A two-helix minibinder against the RNA helicase RhpA

A methionine set among acidic residues and glycines marks this site on RhpA, an ATP-dependent DEAD-box RNA helicase from Bacteroidota. The sequence used here may cover just one domain of the protein.

Target sequence: MTFKELGLNDALMKAIEDLGFENPTPIQLQTIPLLTGKQTDVVALAQTGTGKTAAFGLPILNTIDTTSRDTQALVLAPTRELCVQISNDIKKYAKYMKGLSVATVYGGASIVNQMRDIKQGTQIIVATPGRLVDLIERRAVKLQTIKTVVLDEADEMLNMGFKDSLDVILEQTPEGKSTWLFSATMPREVERISKNYMSNPVEVSSRKT

Starting binder: MSRSERAYRRYIAAFARAYRRYYRLRRFLRRLSRRGILSSGEYRRLLDRAIRAYDRAIARIDRRYERAR

Structure prediction before any mutation:
Amino acid sequence: MTFKELGLNDALMKAIEDLGFENPTPIQLQTIPLLTGKQTDVVALAQTGTGKTAAFGLPILNTIDTTSRDTQALVLAPTRELCVQISNDIKKYAKYMKGLSVATVYGGASIVNQMRDIKQGTQIIVATPGRLVDLIERRAVKLQTIKTVVLDEADEMLNMGFKDSLDVILEQTPEGKSTWLFSATMPREVERISKNYMSNPVEVSSRKT
Amino acid sequence: MSRSERAYRRYIAAFARAYRRYYRLRRFLRRLSRRGILSSGEYRRLLDRAIRAYDRAIARIDRRYERAR
């Protein structure tokens, strides 16, 4: 099965061709059709390095309304390094989507610059949980327009102590959103997020089985 | 465990410690503000100092990891 069979729009397919992507990884094959279809919650058990960014990033971009300046998607990740990587990958996929803006939010860099980026209007925010809570407290970001939330490396975010920050963030998002959780493991704390913030999630695995 | 995996785990542990220290301070400052002990201006100033200290700690941790990987 090729990327052409996964239901992605023409702008995304053009960017995929430019990047030389031919065959989806197992996690991409399982998730992209689910995530581009009817609004649904997903728990994906996937290791790092399996192409997870494309697995959630392409469906997000497939649904973004670039004529709106409202924030429509939120991606949460444990570290600055991963947030930057996710943001850069999404920008590559969005090469042919005029008017798309991605704001990257993390500790260790200027909060003032990050507030400026968000104030200009951004459809996608990629963030570490702690800094996003800081922005919520400063009223620098509004999450009520979010259609999709991705928790990338959810087990690692909980290991780092972001449980309370995740609760604050998820409680600020609307009830009608889709939540997509990517995690290598499923410890009790990750299961609690699934039970508290997701509705009948479809479970997928990175291996073909 | 490889050298690269050990460096990453140290990075995660250091990041988590810095975040937990910052989070406890932020909660304490917010509690003082809600009780009226800090004015809103005092709360904002102290929170900004805490954020800057946290940002410096994270930048050091990031630089250390970049050198080790």
């Amino acid at each position: 099965m090729t990327f052409k069979e996964l239901g992605l729009n023409d702008a995304l397919m053009k960017a995929i061709e430019d990047l030389g992507f031919e065959n989806p990884t197992p996690i991409q094959l399982q998730t992209i059709p689910l995530l581009t279809g009817k609004q649904t919650d997903v728990v994906a058990l996937a290791q790092t390095g399996t192409g997870k960014t494309a697995a959630f990033g392409l469906p997000i971009l497939n649904t973004i309304d670039t004529t709106s300046r409202d924030t429509q998607a939120l991606v949460l990740a444990p570290t600055r390094e991963l947030c930057v990587q996710i943001s850069n990958d999404i920008k590559k996929y969005a090469k042919y989507m005029k008017g798309l803006s991605v704001a990257t939010v993390y500790g260790g860099a200027s909060i003032v610059n990050q507030m400026r980026d968000i104030k200009q209007g951004t459809q996608i925010i990629v963030a570490t949980p702690g800094r996003l809570v800081d922005l919520i407290e400063r009223r620098a970001v509004k999450l009520q327009t979010i259609k999709t939330v991705v928790l990338d490396e959810a087990d690692e975010m909980l290991n780092m102590g972001f449980k309370d920050s995740l609760d604050v963030i998820l409680e600020q998002t609307p009830e009608g959103k889709s939540t997509w959780l990517f995690s290598a493991t499923m410890p009790r704390e990750v299961e609690r997020i699934s039970k508290n913030y997701m509705s009948n999630p479809v479970e997928v695995s990175s291996r073909k089985t | 465990m490889s050298r690269s995996e050990r460096a990453y785990r140290r990075y995660i542990a250091a990041f988590a410690r810095a975040y937990r220290r910052y989070y406890r301070l932020r909660r304490f400052l917010r509690r003082l503000s809600r009780r009226g002990i800090l004015s809103s201006g005092e709360y904002r100033r102290l929170l900004d100092r805490a954020i800057r200290a946290y940002d410096r700690a994270i930048a050091r941790i990031d630089r250390r990891y970049e050198r080790a990987r």

Every structure and outcome below is a model's prediction, and none has been checked by experiment. Each mutant is compared with the working design, the best one up to that point. Changes are always made in the binder, which has 69 residues, so any higher residue number belongs to the target.

Asp48Gln + Tyr65Trp alters the binder's second helix, where Asp48 forms a salt bridge with the target's Arg138 and Tyr65 just brushes Glu81. The mutant is predicted to bind worse and is set aside. It has no reliable bound structure. Losing the charge pair is a plausible cause, though the bulkier tryptophan could also contribute.

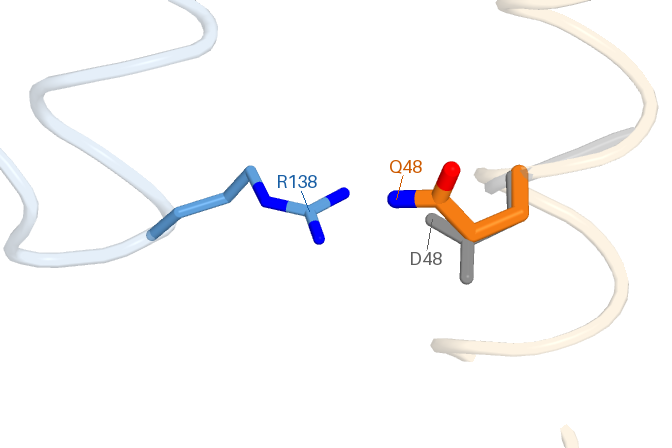
Asp48Gln, overlaid on the earlier design's pose near Arg138, with the old side chain in gray, the new one in orange and target residues in blue. Here and below, any dashes link polar atoms that lie close in one sampled model; the text follows the consensus of the predictions, so the two can differ.

Tyr23Phe + Arg26Lys changes two first-helix residues: Tyr23 hydrogen bonds to and rests against the target's Asp164, and Arg26 pairs with Asp134. Predicted affinity rises, and this becomes the working design. Phe23 only grazes Asp164, but Lys26 forms salt bridges with both Asp134 and Glu137. Elsewhere, binder Ile51 meets Ile111 and Tyr65 settles against Glu81, while Tyr19 loses touch with Gly161. One amine serving two carboxylates may explain the gain, although neither change is tested alone.

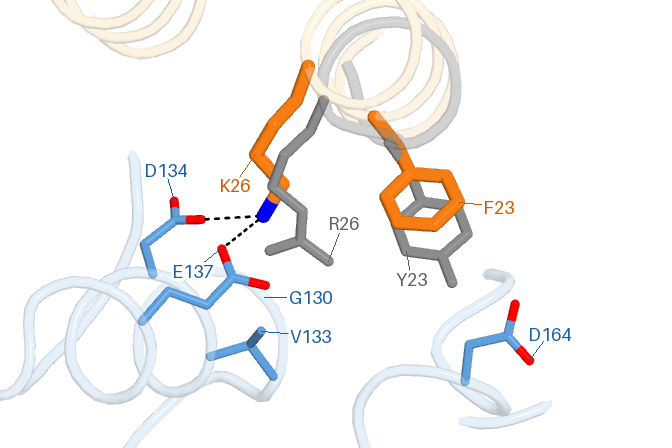
Arg26Lys and Tyr23Phe with target residues Gly130, Val133, Asp134, Glu137 and Asp164.

Tyr22Trp + Arg69Lys replaces a tyrosine that lies against the target's Asp134 and hydrogen bonds to it, along with the terminal arginine that pairs with Glu81. Computed binding goes down sharply, and both changes are dropped. The model cannot place the binder with confidence. Lysine keeps the terminal charge, so suspicion falls more on the tryptophan, which is larger and lacks the hydroxyl.

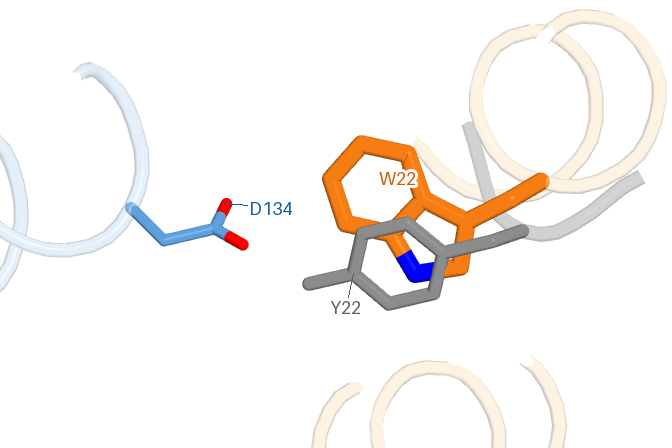
Tyr22Trp beside the target's Asp134.

Phe15Val + Ile51His changes a ring that sits on the target's Thr79 and Met160 and a side chain that touches Ile111. The pair is predicted to be tolerated, with no real gain, so the working design stays. Val15 reaches only Met160, His51 keeps the Ile111 contact and adds a hydrogen bond to Arg131, and binder Tyr19 regains Gly161. A loss at one position may offset a gain at the other, or both may be neutral.

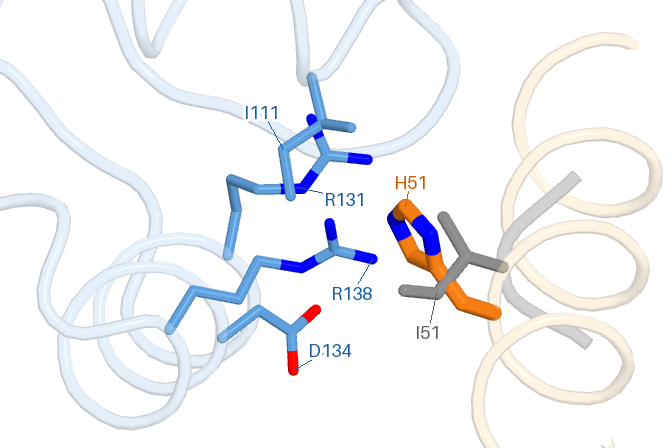
Ile51His among target residues Ile111, Arg131, Asp134 and Arg138.

In Ser33His + Asp55Glu, the serine has no lasting contact with the target, whereas Asp55 nestles against Gly108, hydrogen bonds to its backbone and forms a salt bridge with Arg131. The mutant is predicted to be highly damaging and is not kept. No dependable pose emerges. Glutamate preserves the charge, so its extra length may be what fails beside the target's glycine loop, with the caveat that position 33 changes too.

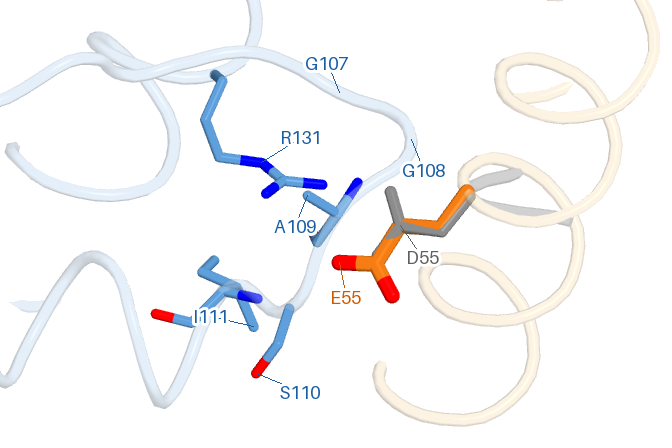
Asp55Glu, overlaid on the earlier design's pose, with the target's Gly107 to Ile111 and Arg131.

Tyr22Lys + Arg30Tyr exchanges the tyrosine bonded to the target's Asp134 and an arginine paired with Glu137. It is predicted to destabilize the complex greatly and is discarded. The binder's placement becomes uncertain. Lysine could in principle pair with Asp134, but it offers no flat ring to pack there, and the salt bridge from position 30 is removed at the same time.

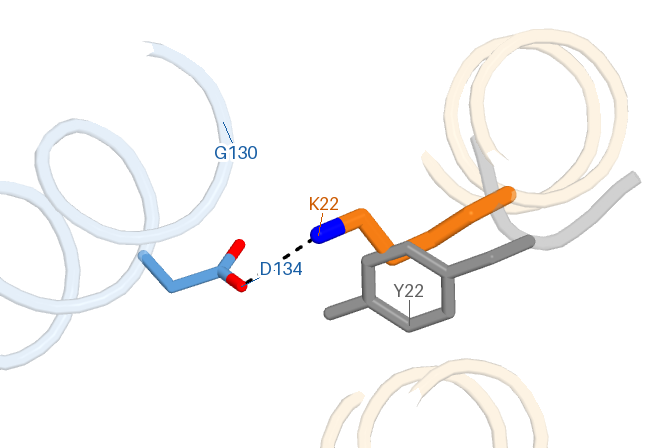
Tyr22Lys near the target's Gly130 and Asp134.

Phe15His + Phe28Arg replaces the ring on the target's Thr79 and Met160, plus a phenylalanine with no steady part in the interface. This mutant is predicted to bind better and takes over as the working design. His15 rests on Met160 and Arg28 stays clear of the target; binder Tyr19 recovers Gly161, while Tyr65 slips off Glu81. The contacts offer no clear explanation. A polar ring may suit the edge of the methionine patch, or the arginine may help the binder's own surface.

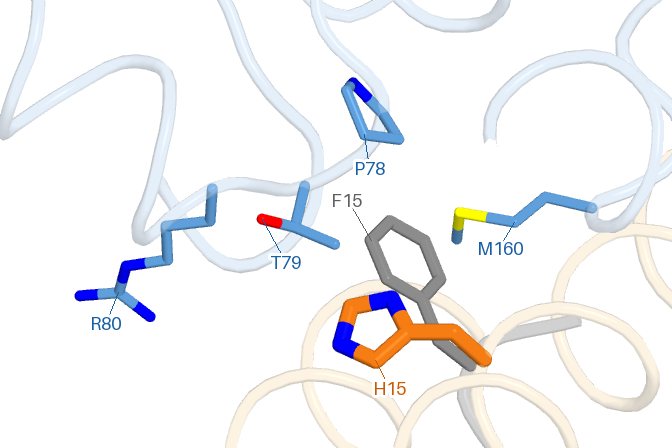
Phe15His with target residues Pro78, Thr79, Arg80 and Met160.

Leu29Tyr changes a first-helix residue that makes no consistent contact with the target. Predicted affinity falls, and the leucine stays. Tyr29 makes no such contact either, so the interface does not account for the result. The larger ring may disturb packing between the binder's helices.

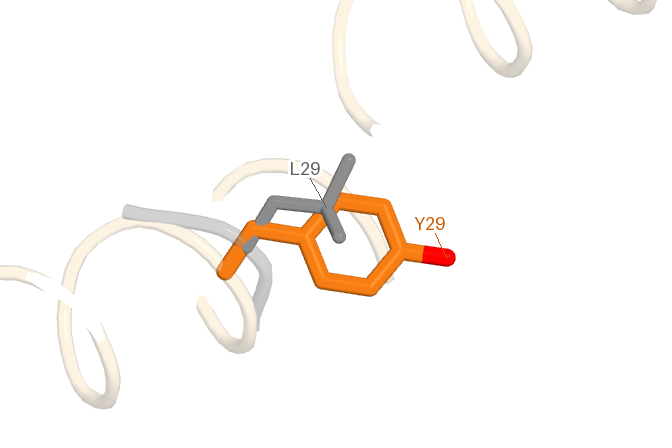
Leu29Tyr, with no target residue close enough to be drawn.

Asp55His acts alone on the aspartate that links the target's Gly108 backbone and Arg131. The change is predicted to be severely damaging and is rejected. The model finds no convincing bound arrangement. Histidine is bulkier and lacks the negative charge, and together with the glutamate mutant this suggests that the site needs a carboxylate on a short side chain.

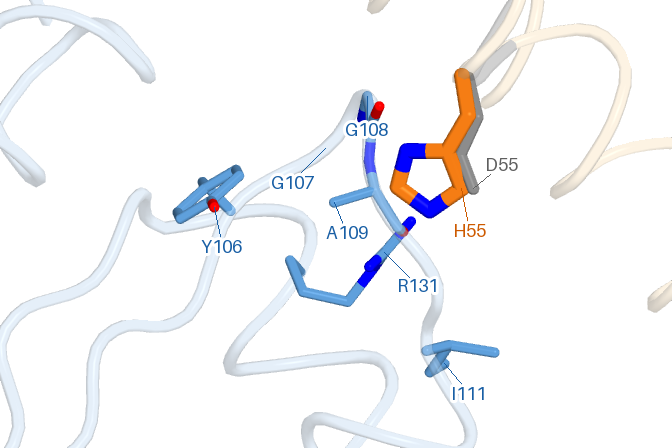
Asp55His, overlaid on the earlier design's pose, with the target's Tyr106 to Ala109, Ile111 and Arg131.

Arg9Asn + Tyr22Glu combines a position that has no stable target contact with the tyrosine on the target's Asp134. Computed binding goes down steeply, leaving the working design as it is. Asn9 remains out of contact, and Glu22 puts a negative charge next to Asp134. Trading a hydrogen bond for repulsion is the likely cause.

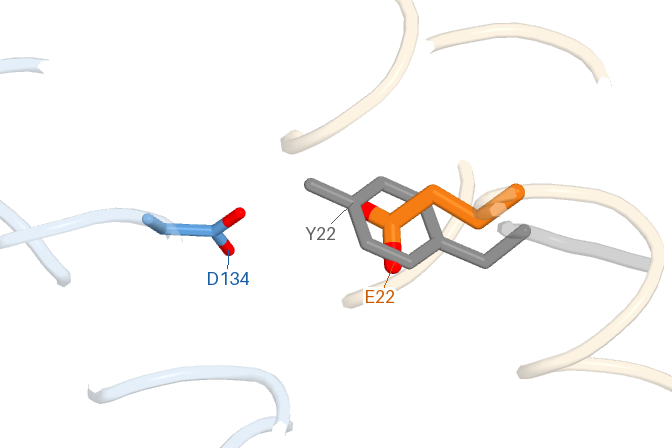
Tyr22Glu beside the target's Asp134.

Ile51Ser shortens the side chain that lies against the target's Ile111. The mutant is predicted to bind worse and is not adopted. Ser51 only skims Ile111, Arg131 and Arg138, and binder Tyr19 loses Gly161. Since histidine keeps the Ile111 contact in a tolerated mutant, this position probably needs enough bulk to reach it, more than a strictly nonpolar side chain.

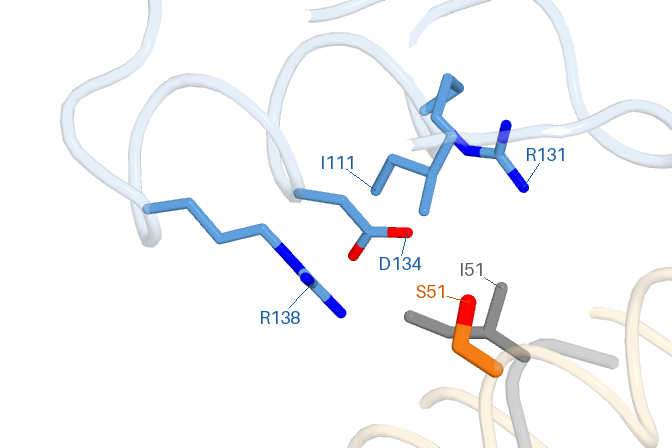
Ile51Ser among target residues Ile111, Arg131, Asp134 and Arg138.

Tyr8Pro + Tyr22Phe changes one tyrosine that lightly touches the target's Glu153 and Glu156 and another that hydrogen bonds to Asp134. Predicted affinity falls a long way, and neither change is retained. There is no trustworthy pose to inspect. Phenylalanine lacks the hydroxyl that bonds to Asp134, but proline can break a helix, so the loss cannot be assigned to the hydroxyl alone.

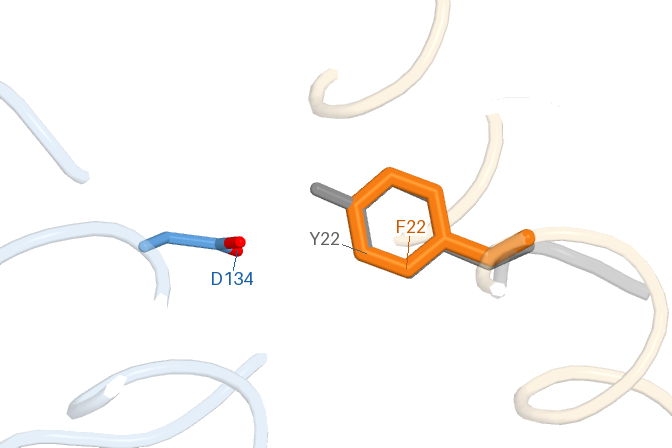
Tyr22Phe beside the target's Asp134.

In Tyr19Lys + Arg44Phe, the tyrosine covers the target's Gly130, Gly161 and Phe162 and hydrogen bonds to Ser165, while the arginine has no regular partner on the target. The pair is predicted to destabilize the complex strongly and is abandoned. The binder no longer docks with confidence. Glycines leave backbone exposed for a flat ring to lie on, and a flexible, charged lysine is probably a poor substitute, though Phe44 may share the blame.

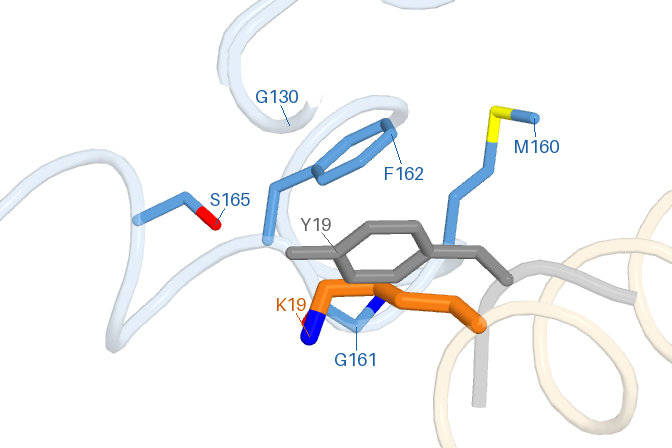
Tyr19Lys with target residues Gly130, Met160, Gly161, Phe162 and Ser165.

Arg44Asn + Asp62Ser changes that same arginine and an aspartate that, in the working design, forms a salt bridge with the target's Arg80. The combination is predicted to be advantageous and is carried forward. Asn44 stays off the target, while Ser62 and binder Tyr11 both hydrogen bond to Glu81. Removing a negative charge near Glu81 may outweigh the lost salt bridge, but a contribution from Asn44 cannot be excluded.

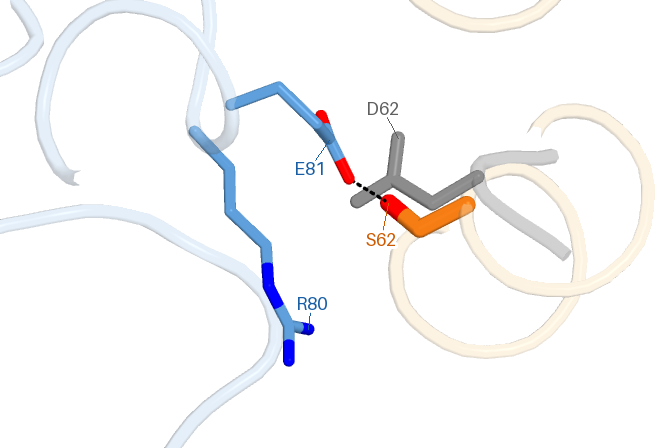
Asp62Ser near the target's Arg80 and Glu81.

Lys26Leu replaces the lysine shared by the target's Asp134 and Glu137. Computed binding goes down by a wide margin, so the lysine remains. Leu26 makes only glancing contact with Asp134, and both salt bridges are gone. With no other change involved, this is good evidence that the acidic pair favors a positive charge here.

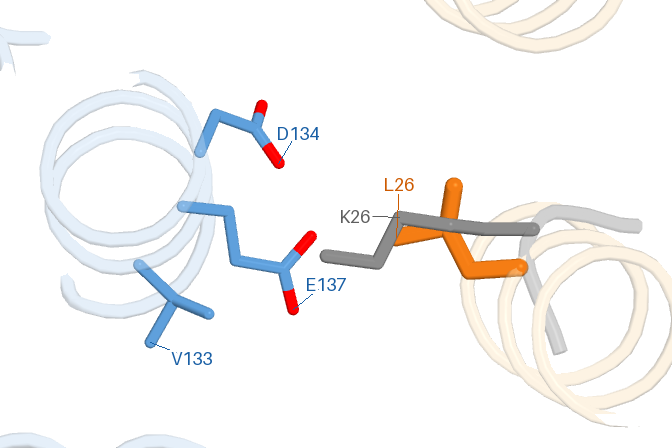
Lys26Leu with target residues Val133, Asp134 and Glu137.

Ile12Val trims one carbon from a side chain resting on the target's Glu156 and Met160. It is predicted to stabilize the complex and joins the working design. Val12 keeps both contacts. Binder Tyr11 and His15 now hydrogen bond to the backbone of Glu81 and Arg80, respectively, and Tyr54 meets Gly107, while the earlier bonds from Tyr11 and Ser62 to Glu81 disappear. The smaller side chain may let the helix seat more closely.

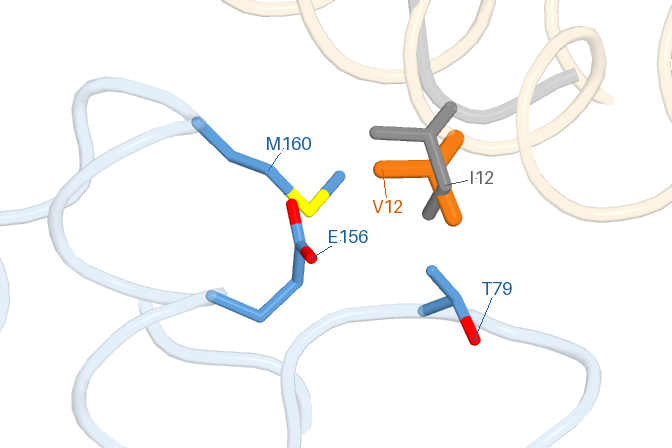
Ile12Val with target residues Thr79, Glu156 and Met160.

This is the best design overall, carrying Ile12Val + Phe15His + Tyr23Phe + Arg26Lys + Phe28Arg + Arg44Asn + Asp62Ser. It is predicted to bind far better than the starting binder, and its interface is modelled with confidence.

Final binder: MSRSERAYRRYVAAHARAYRRYFRLKRRLRRLSRRGILSSGEYNRLLDRAIRAYDRAIARISRRYERAR

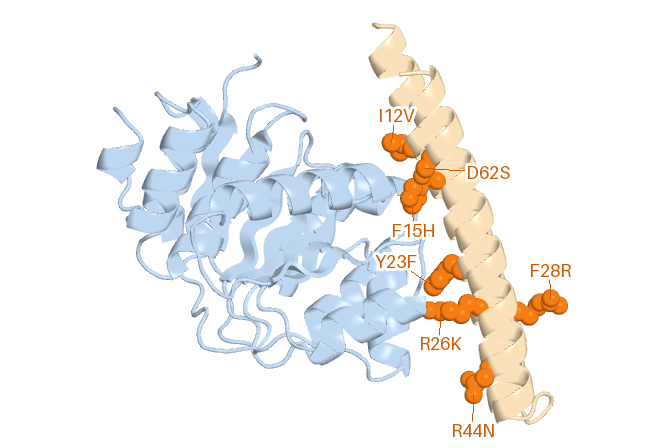
The whole final complex, with the target in pale blue, the binder in pale orange and side chains that differ from the start as orange spheres.

The predictions favor a binder that meets the target's charges precisely. The clearest preferences are a short carboxylate at binder position 55, between the target's Gly108 and Arg131, and a positive charge at 26, facing Asp134 and Glu137. Tyrosines at 19, over the target's glycines, and at 22, against Asp134, also appear central, although they are only ever changed in pairs. The salt bridges from binder Arg30 to Glu137 and Asp48 to Arg138 look worth keeping on the same qualified evidence.

Around the target's Met160, the predictions favor a compact valine at binder position 12 and accommodate histidine at 15. Position 51 needs enough bulk to reach Ile111, and a small neutral residue at 62 is compatible with Arg80 and Glu81. They argue against a longer or uncharged side chain at 55, an acid or nonpolar substitute facing Asp134, and a bulky ring at 29, even though that position lies outside the interface.